Side-chain changes in a minibinder against a ChsH2 zinc ribbon protein

The target was a ChsH2 rubredoxin-like zinc ribbon domain-containing protein from Sphingomonadaceae, or possibly one domain of it: MTITLQGCAQCGARQYPPRALCRACLADALGPVEETGEGRLIVSAIVHRSLEPGFAGDLPLRIGTVSLDCGLRIIAFVDAGLVDGQSVCLRQEAGRDGTALWYAGALEAGV

The starting design was a 64-residue minibinder: GYFLELSRRDGGVWIRLYEEEDGKDQLPWEIEAKDEKAAFIIIADILDQFFDIDADDVPVRYNN

Predicted structure:
């Protein structure tokens, strides 16, 4: 399974969310790139309140920062049972309001 | 503008992201983490991803 990020053709950096210019080198050279979504859950927290679309569901919910192998960090919902430091794989779902929702699961997907 | 309010409680650290806008206060995010390091990592990534704001530019208030 792959995810789609912005990649800079000039410096090779990946970025999310989509922006007009590369955050690393400021070039107007961004385009879609596919990545595996593999990474590590760095830390997690419990969300008690959020006005962000897609996060107002059945609160409280667990989220975390995932550091992708490609070097990018993304806030994602964290599947039950994952612990900080664990290897994870991100998957992305489109939100109703055009926002993307990220979900982190164990790398052993498909069971 | 935005500011953060940090509170320490038994078992964790709470960070609240407030938006103060011309007489209106909103609370876009409230999170609870195991410690201050985790809390600031998460809130910094939230600020970057959802608000395009550098956390270093956001004032922090500490509550007990």
């Amino acid at each position: 399974m792959t995810i789609t990020l912005q990649g800079c053709a000039q410096c090779g950096a990946r970025q999310y969310p989509p922006r007009a210019l590369c955050r690393a080198c400021l070039a107007d050279a961004l385009g879609p790139v596919e990545e595996t979504g593999e990474g590590r859950l760095i830390v997690s927290a419990i969300v008690h309140r959020s006005l962000e679309p897609g996060f107002a569901g059945d609160l409280p919910l667990r989220i975390g920062t995932v550091s992708l192998d490609c070097g990018l960090r993304i806030i994602a919902f964290v599947d039950a049972g994952l612990v900080d430091g664990q290897s994870v794989c991100l998957r992305q779902e489109a939100g109703r309001d055009g926002t993307a929702l990220w979900y982190a699961g164990a790398l052993e997907a498909g069971v | 503008g935005y500011f953060l309010e940090l509170s320490r409680r038994d078992g964790g650290v709470w960070i609240r992201l407030y938006e103060e806008e011309d007489g209106k206060d909103q609370l876009p995010w409230e999170i609870e983490a195991k410690d201050e390091k985790a809390a600031f990592i998460i809130i910094a990534d939230i600020l970057d991803q959802f608000f395009d704001i550098d956390a270093d530019d956001v004032p922090v208030r500490y509550n007990n």

The site offered an exposed strand edge, target Ile46 to Leu51, which paired with the binder's third strand. Beside it, the binder's helix covered a largely nonpolar surface around target Val43, Ala45, Thr65 and Ile75, and reached toward target Tyr16, Arg19 and Arg23.

All structures and effects here came from comparing computer predictions, and none was measured. Each candidate was made from the working design, the best one so far. Residues belong to the binder unless marked as the target's.

The first candidate, Glu30Tyr, underperformed the starting design in silico. Tyrosine kept the backbone hydrogen bonds to target His48 and Arg49, but its packing shifted from the histidine to the arginine. Losing a negative charge beside that arginine may have been the cost.

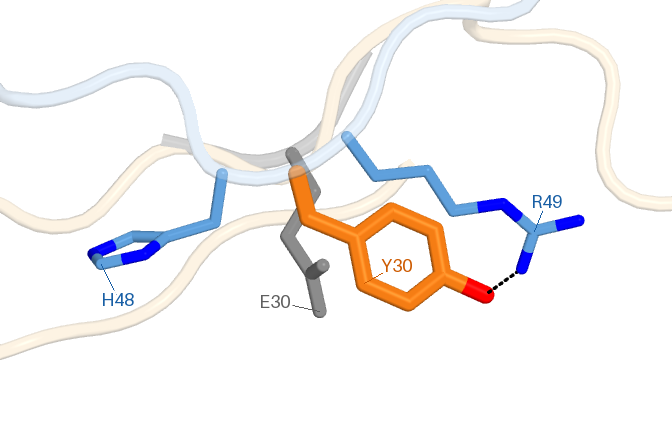
Glu30Tyr beside target His48 and Arg49, with the old side chain gray, the new one orange and target residues blue. These views use one predicted model apiece and draw its polar contacts as dashes; a bond that most other predictions lack is treated as absent in the text.

Ile41Val was computed to be neutral and was not kept. Either side chain rested against target Val43 from the helix, so isoleucine's extra carbon apparently added little.

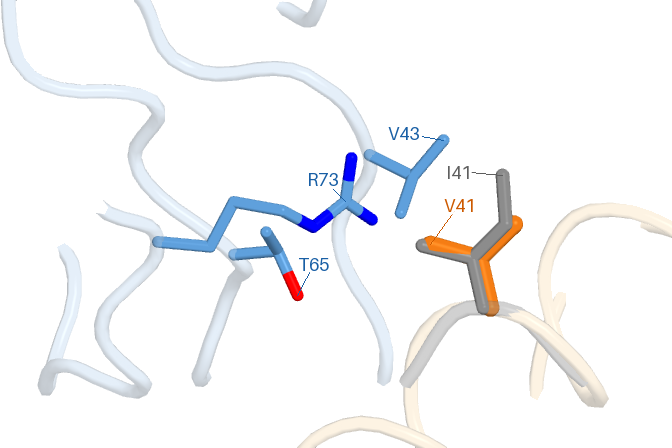
Ile41Val with target Val43, Thr65 and Arg73.

Together, Leu27Ser, Glu30Arg, Glu32Gln and Asp52Glu were computed to be unfavorable. Strand pairing survived and Glu52 formed a salt bridge with target Arg19, but Arg30 brought a positive charge close to target Arg49, and Ile31 lost its packing on target Ala45 and Val47. Repulsion and looser packing may both have contributed.

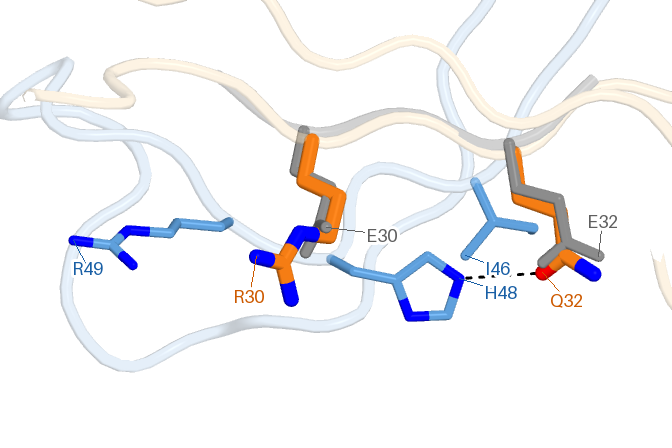
Glu30Arg and Glu32Gln with target Ile46, His48 and Arg49.

A candidate carrying Glu30Asp, Glu32Asp, Ile42Lys and Phe50Arg underperformed severely in silico. It could not be placed reliably on the target, so its contacts were unknown. Ile42 and Phe50 had both touched target Ile75, and putting charges on that nonpolar surface was a plausible cause.

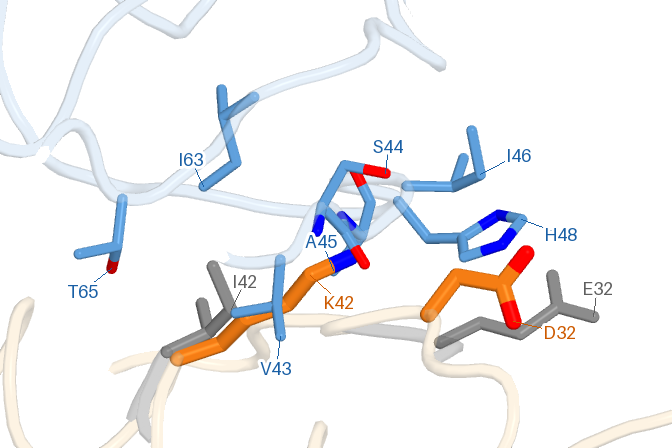
Ile42Lys and Glu32Asp laid onto the earlier design's pose, near target Val43, Ala45, Ile46 and His48.

The combination of Gln26Met, Glu30Arg, Asp45Asn and Gln49Phe was computed to be unfavorable. Phe49 spread over target Tyr16, Pro17, Ile74 and Ile75, but gave up glutamine's hydrogen bond to the target Ile75 backbone. Asn45 bonded to that backbone instead, while losing the salt bridge to target Arg73. The added packing apparently did not make up for the other effects.

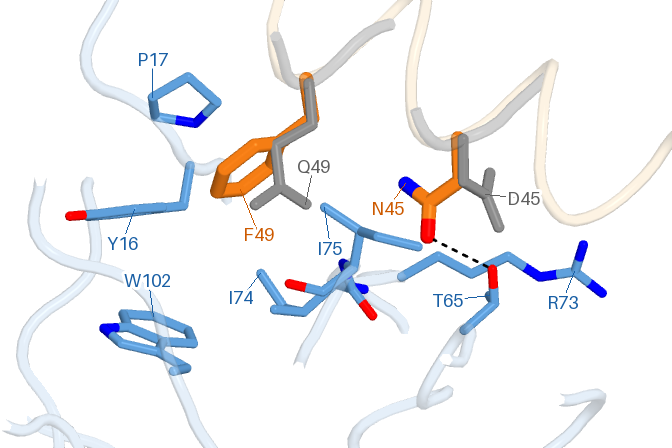
Gln49Phe and Asp45Asn with target Tyr16, Pro17, Arg73 and Ile75.

Asp45Leu alone made no appreciable difference in silico. Aspartate's hydrogen bond to target Thr65 and salt bridge to target Arg73 gave way to packing on target Thr65, Arg73, Ile74 and Ile75. Polar and nonpolar contacts seemed to trade about evenly here.

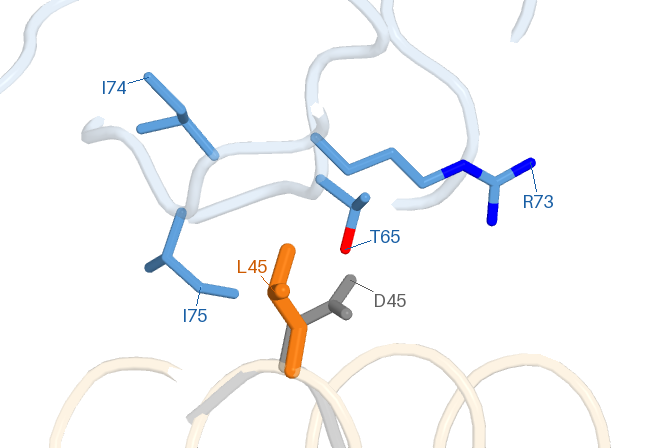
Asp45Leu with target Thr65, Arg73, Ile74 and Ile75.

Glu32Asp, Ala38Thr, Asp45Thr and Gln49Asn were jointly computed to be neutral, leaving the starting design in place. The shorter Asp32 lost the hydrogen bond to target His48, whereas Thr45 kept the one to target Thr65 and packed more broadly. Asn49 bonded to the backbone of target Arg73 and Ile75. Gains and losses may have cancelled.

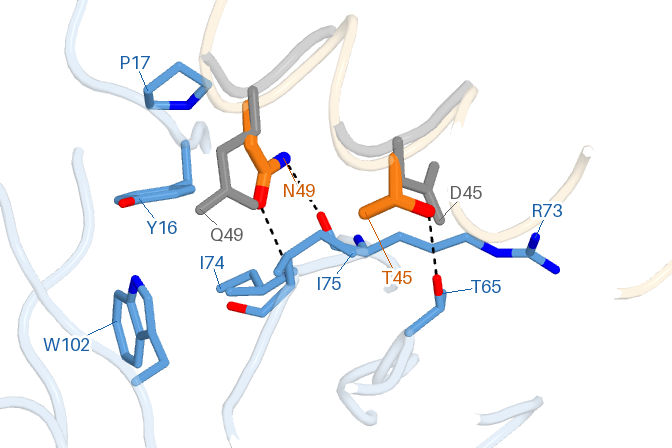
Gln49Asn and Asp45Thr with target Tyr16, Thr65, Arg73 and Ile75.

Pro28Leu outperformed the starting design in silico and became the working design. Position 28 kept its backbone hydrogen bond with target Leu51, while Glu30 gained packing on target Arg49 and Gln49 on target Ile75. Proline restricts the backbone and lacks an amide hydrogen, so leucine may have let the strand settle more comfortably.

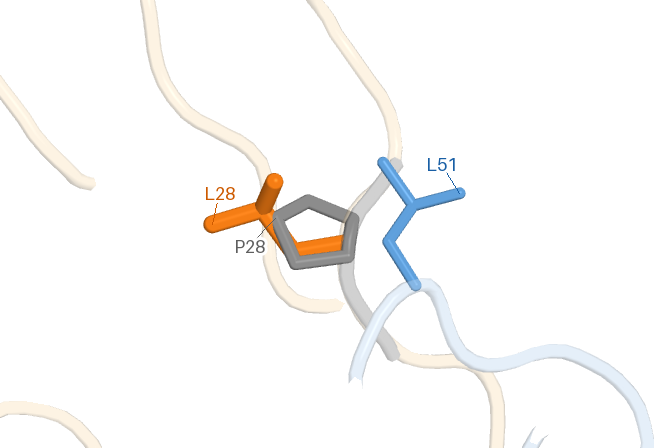
Pro28Leu beside target Leu51.

Trp14Lys, Ile31Trp, Glu32Thr and Gln49Val were computed to be strongly unfavorable as a set. Position 14 lost touch with target His48, and valine could not supply glutamine's hydrogen bond to the target Ile75 backbone. The binder's Ile42 and Ile46 also came away from target Ile75, perhaps because bulky Trp31, still on target Ala45 and Val47, displaced the helix.

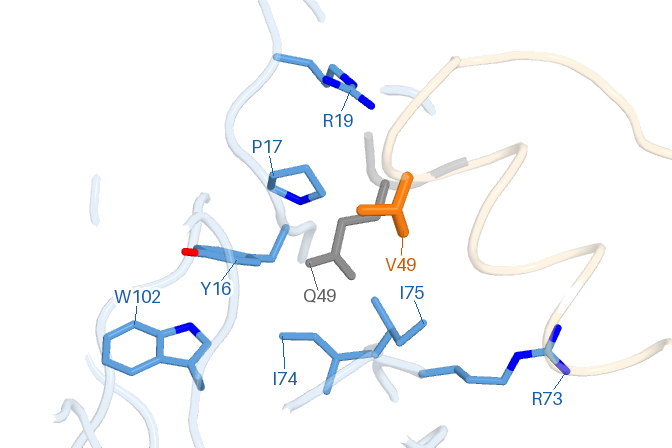
Gln49Val with target Tyr16, Pro17, Arg19 and Ile75.

With Trp29Met, Ile31Trp, Asp45Leu and Asp52Gln, the binder underperformed by a wide margin in silico. Met29 no longer reached target Val47, Trp31 lost target Ala45, and the salt bridges from positions 45 and 52 disappeared. Ile42 again left target Ile75. This cast further suspicion on Ile31Trp, although no candidate isolated it.

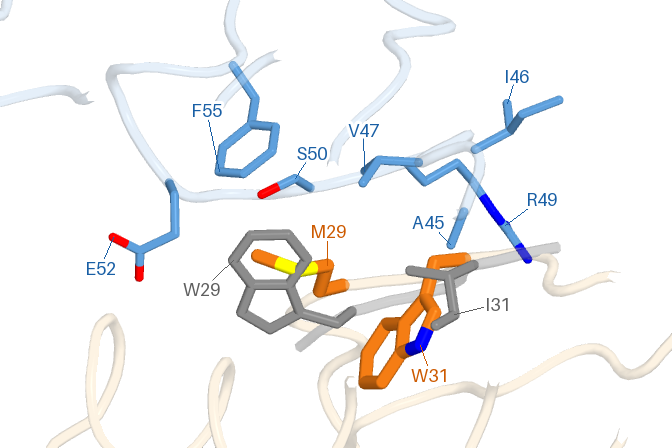
Trp29Met and Ile31Trp with target Ala45, Val47, Glu52 and Phe55.

Tyr18Phe, Asp45Thr, Asp48Phe and Phe50Tyr were together computed to be favorable, and all entered the working design. Thr45 kept the hydrogen bond to target Thr65 and replaced the salt bridge to target Arg73 with broader packing. Phe48 likewise traded a salt bridge with target Arg23 for packing on target Pro17 and Arg23, both good partners for an aromatic ring. Tyr50 retained the contacts with target Glu52, Phe55 and Ile75, and position 18 had no lasting contact before or after. The extra helix packing was a likely source of the gain, but no single change could be credited.

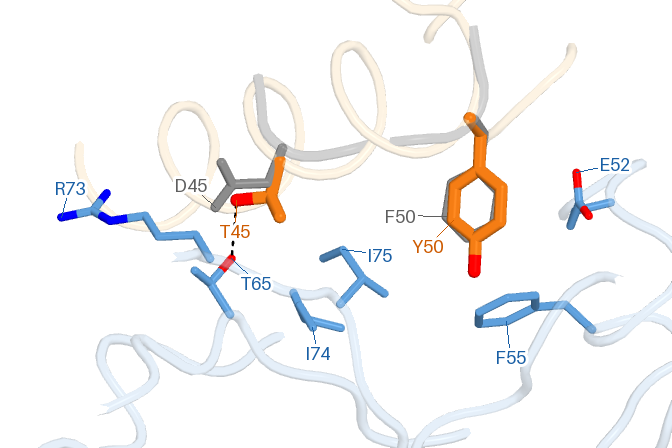
Asp45Thr and Phe50Tyr with target Glu52, Phe55, Thr65, Arg73 and Ile75.

The candidate with Ile42Val, Thr45Asp, Phe48Asp and Asp52Gly underperformed in silico. The restored aspartates regained salt bridges to target Arg73 and Arg23 but shed packing, while glycine removed the salt bridges from position 52 to target Arg19 and Arg23. Val42 touched only target Ala45 and Ile63. Thinner coverage by the helix may have explained the decline.

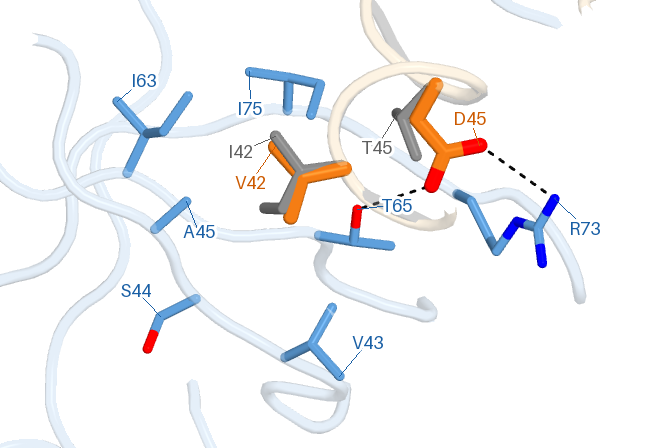
Ile42Val and Thr45Asp with target Ala45, Ile63, Thr65 and Arg73.

Asp54Asn was computed to be neutral and was set aside. Neither residue made a lasting contact with the target from this loop.

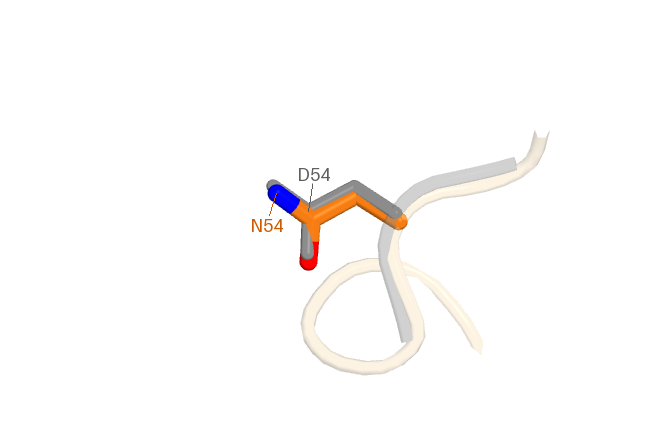
Asp54Asn, with no target residue close enough to draw.

Ile42Val, Thr45Asn, Asp52Gly and Asn63Leu together roughly matched the working design in silico and were not adopted. Val42 touched only target Ala45, Gly52 lost the salt bridges, and Leu63 made no steady contact. Asn45 hydrogen-bonded to target Thr65 and the target Arg73 backbone. Since Ile42Val and Asp52Gly were tolerated here, the earlier decline with them probably owed more to the aspartates at 45 and 48.

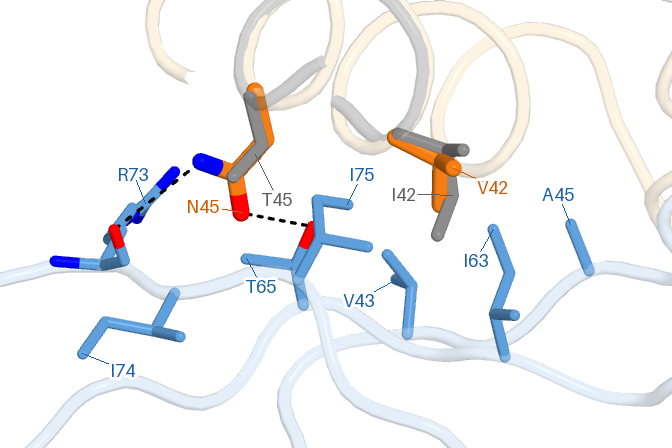
Ile42Val and Thr45Asn with target Ala45, Thr65, Arg73 and Ile75.

The set Leu28Tyr, Ala33Leu, Phe48Tyr and Tyr50Glu was computed to be highly unfavorable. Tyr28 and Tyr48 added hydrogen bonds to target Glu52 and Arg23, respectively. Glu50, however, lost the ring's packing on target Phe55 and Ile75 and put a negative charge near target Glu52, which seemed the likeliest source of harm.

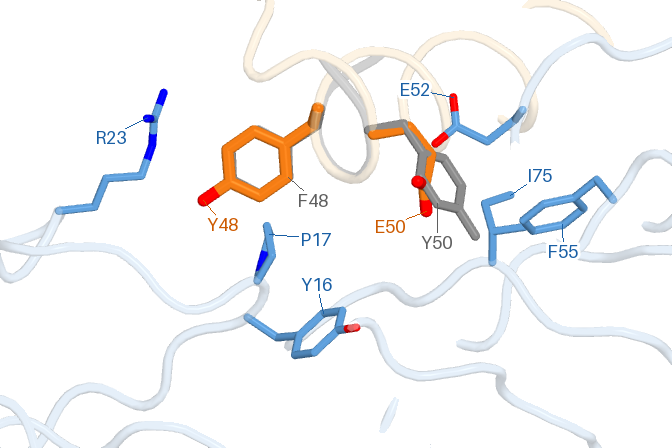
Phe48Tyr and Tyr50Glu with target Arg23, Glu52, Phe55 and Ile75.

Combining Leu27Tyr, Leu28Ser, Glu30Gln and Phe48Gln gave a candidate that underperformed in silico. The strand remained paired, but Gln48 exchanged packing on target Pro17 and Arg23 for a hydrogen bond to the target Tyr16 backbone. The missing ring, or the missing charge at position 30, could have been responsible.

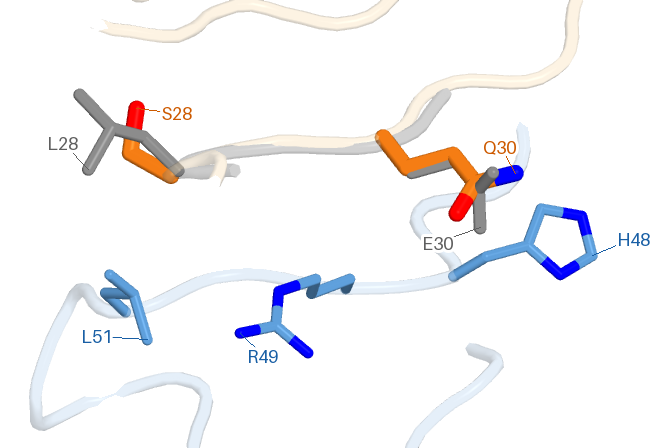
Glu30Gln and Leu28Ser with target His48, Arg49 and Leu51.

Lys24Ile left performance essentially unchanged in silico and was not retained. Neither side chain engaged the target consistently.

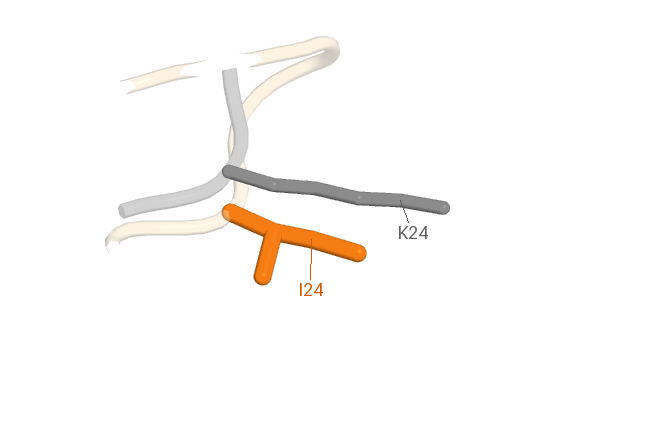
Lys24Ile, with no target residue near enough to show.

Ile42Lys on its own was computed to be severely unfavorable. Isoleucine had nestled against target Val43, Ser44, Ala45, Gly64 and Ile75, whereas lysine yielded no trustworthy binding arrangement, probably because burying an unpaired charge is costly. This change alone could have accounted for the earlier collapse of the candidate that included it.

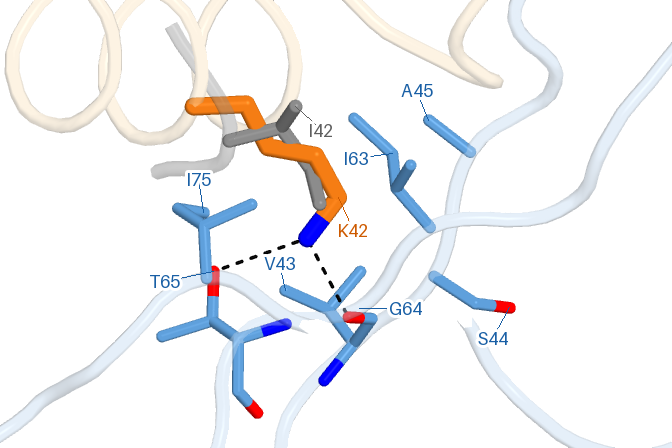
Ile42Lys with target Val43, Ser44, Ala45, Gly64 and Ile75.

A candidate with Glu30Arg, Phe48Val, Gln49Ile and Asp52Ala underperformed in silico. Val48 only grazed target Arg19 and Arg23, Ala52 lost the salt bridges to them, and Ile49 lacked the hydrogen bond to the target Ile75 backbone. Arg30 kept the strand pairing but reversed the charge. Any of these could have mattered.

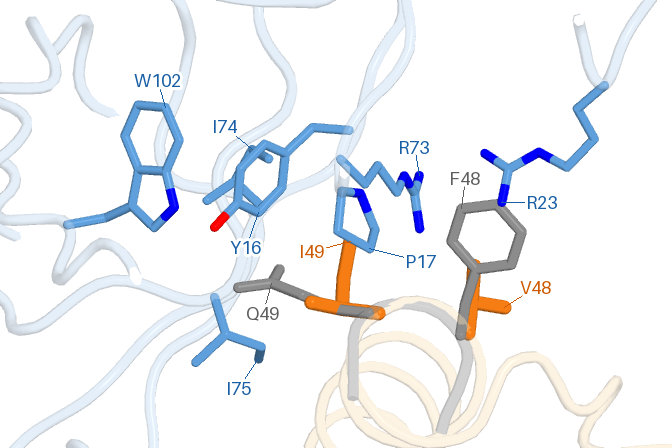
Gln49Ile and Phe48Val with target Tyr16, Pro17, Arg23 and Ile75.

The best design overall carried Tyr18Phe, Pro28Leu, Asp45Thr, Asp48Phe and Phe50Tyr. It far outperformed the start in silico, with a confidently predicted interface, and its sequence was: GYFLELSRRDGGVWIRLFEEEDGKDQLLWEIEAKDEKAAFIIIATILFQYFDIDADDVPVRYNN

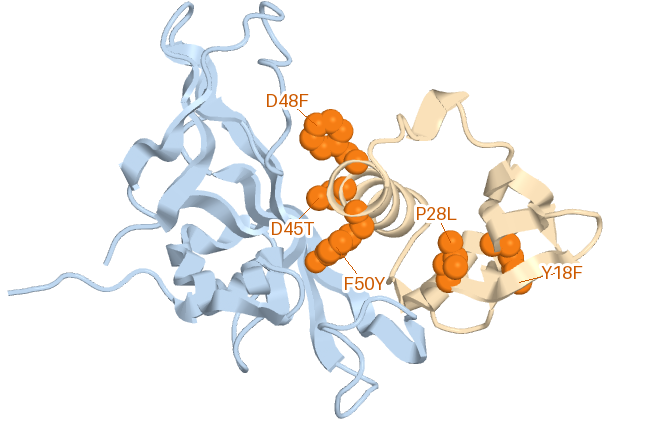
The final complex, with the target pale blue, the binder pale orange and side chains that differ from the start as orange spheres.

Along the target's strand edge, the predictions favored backbone pairing through binder positions 28, 30 and 32, with leucine preferred to proline at 28. They supported keeping Trp29 and Ile31 over target Val47, and glutamate at 30 beside target His48 and Arg49. Every candidate that replaced Glu30 underperformed, though only tyrosine was tested alone.

On the helix, the predictions favored an aliphatic residue at 42, a small residue able to pack and hydrogen-bond at 45 (a fairly tolerant position), an amide at 49 reaching the target Ile75 backbone, and aromatic rings at 48 and 50. The clearest thing to avoid was lysine at 42. Evidence from combined changes also argued against a charge at 50, tryptophan at 31 and nonpolar replacements at 49.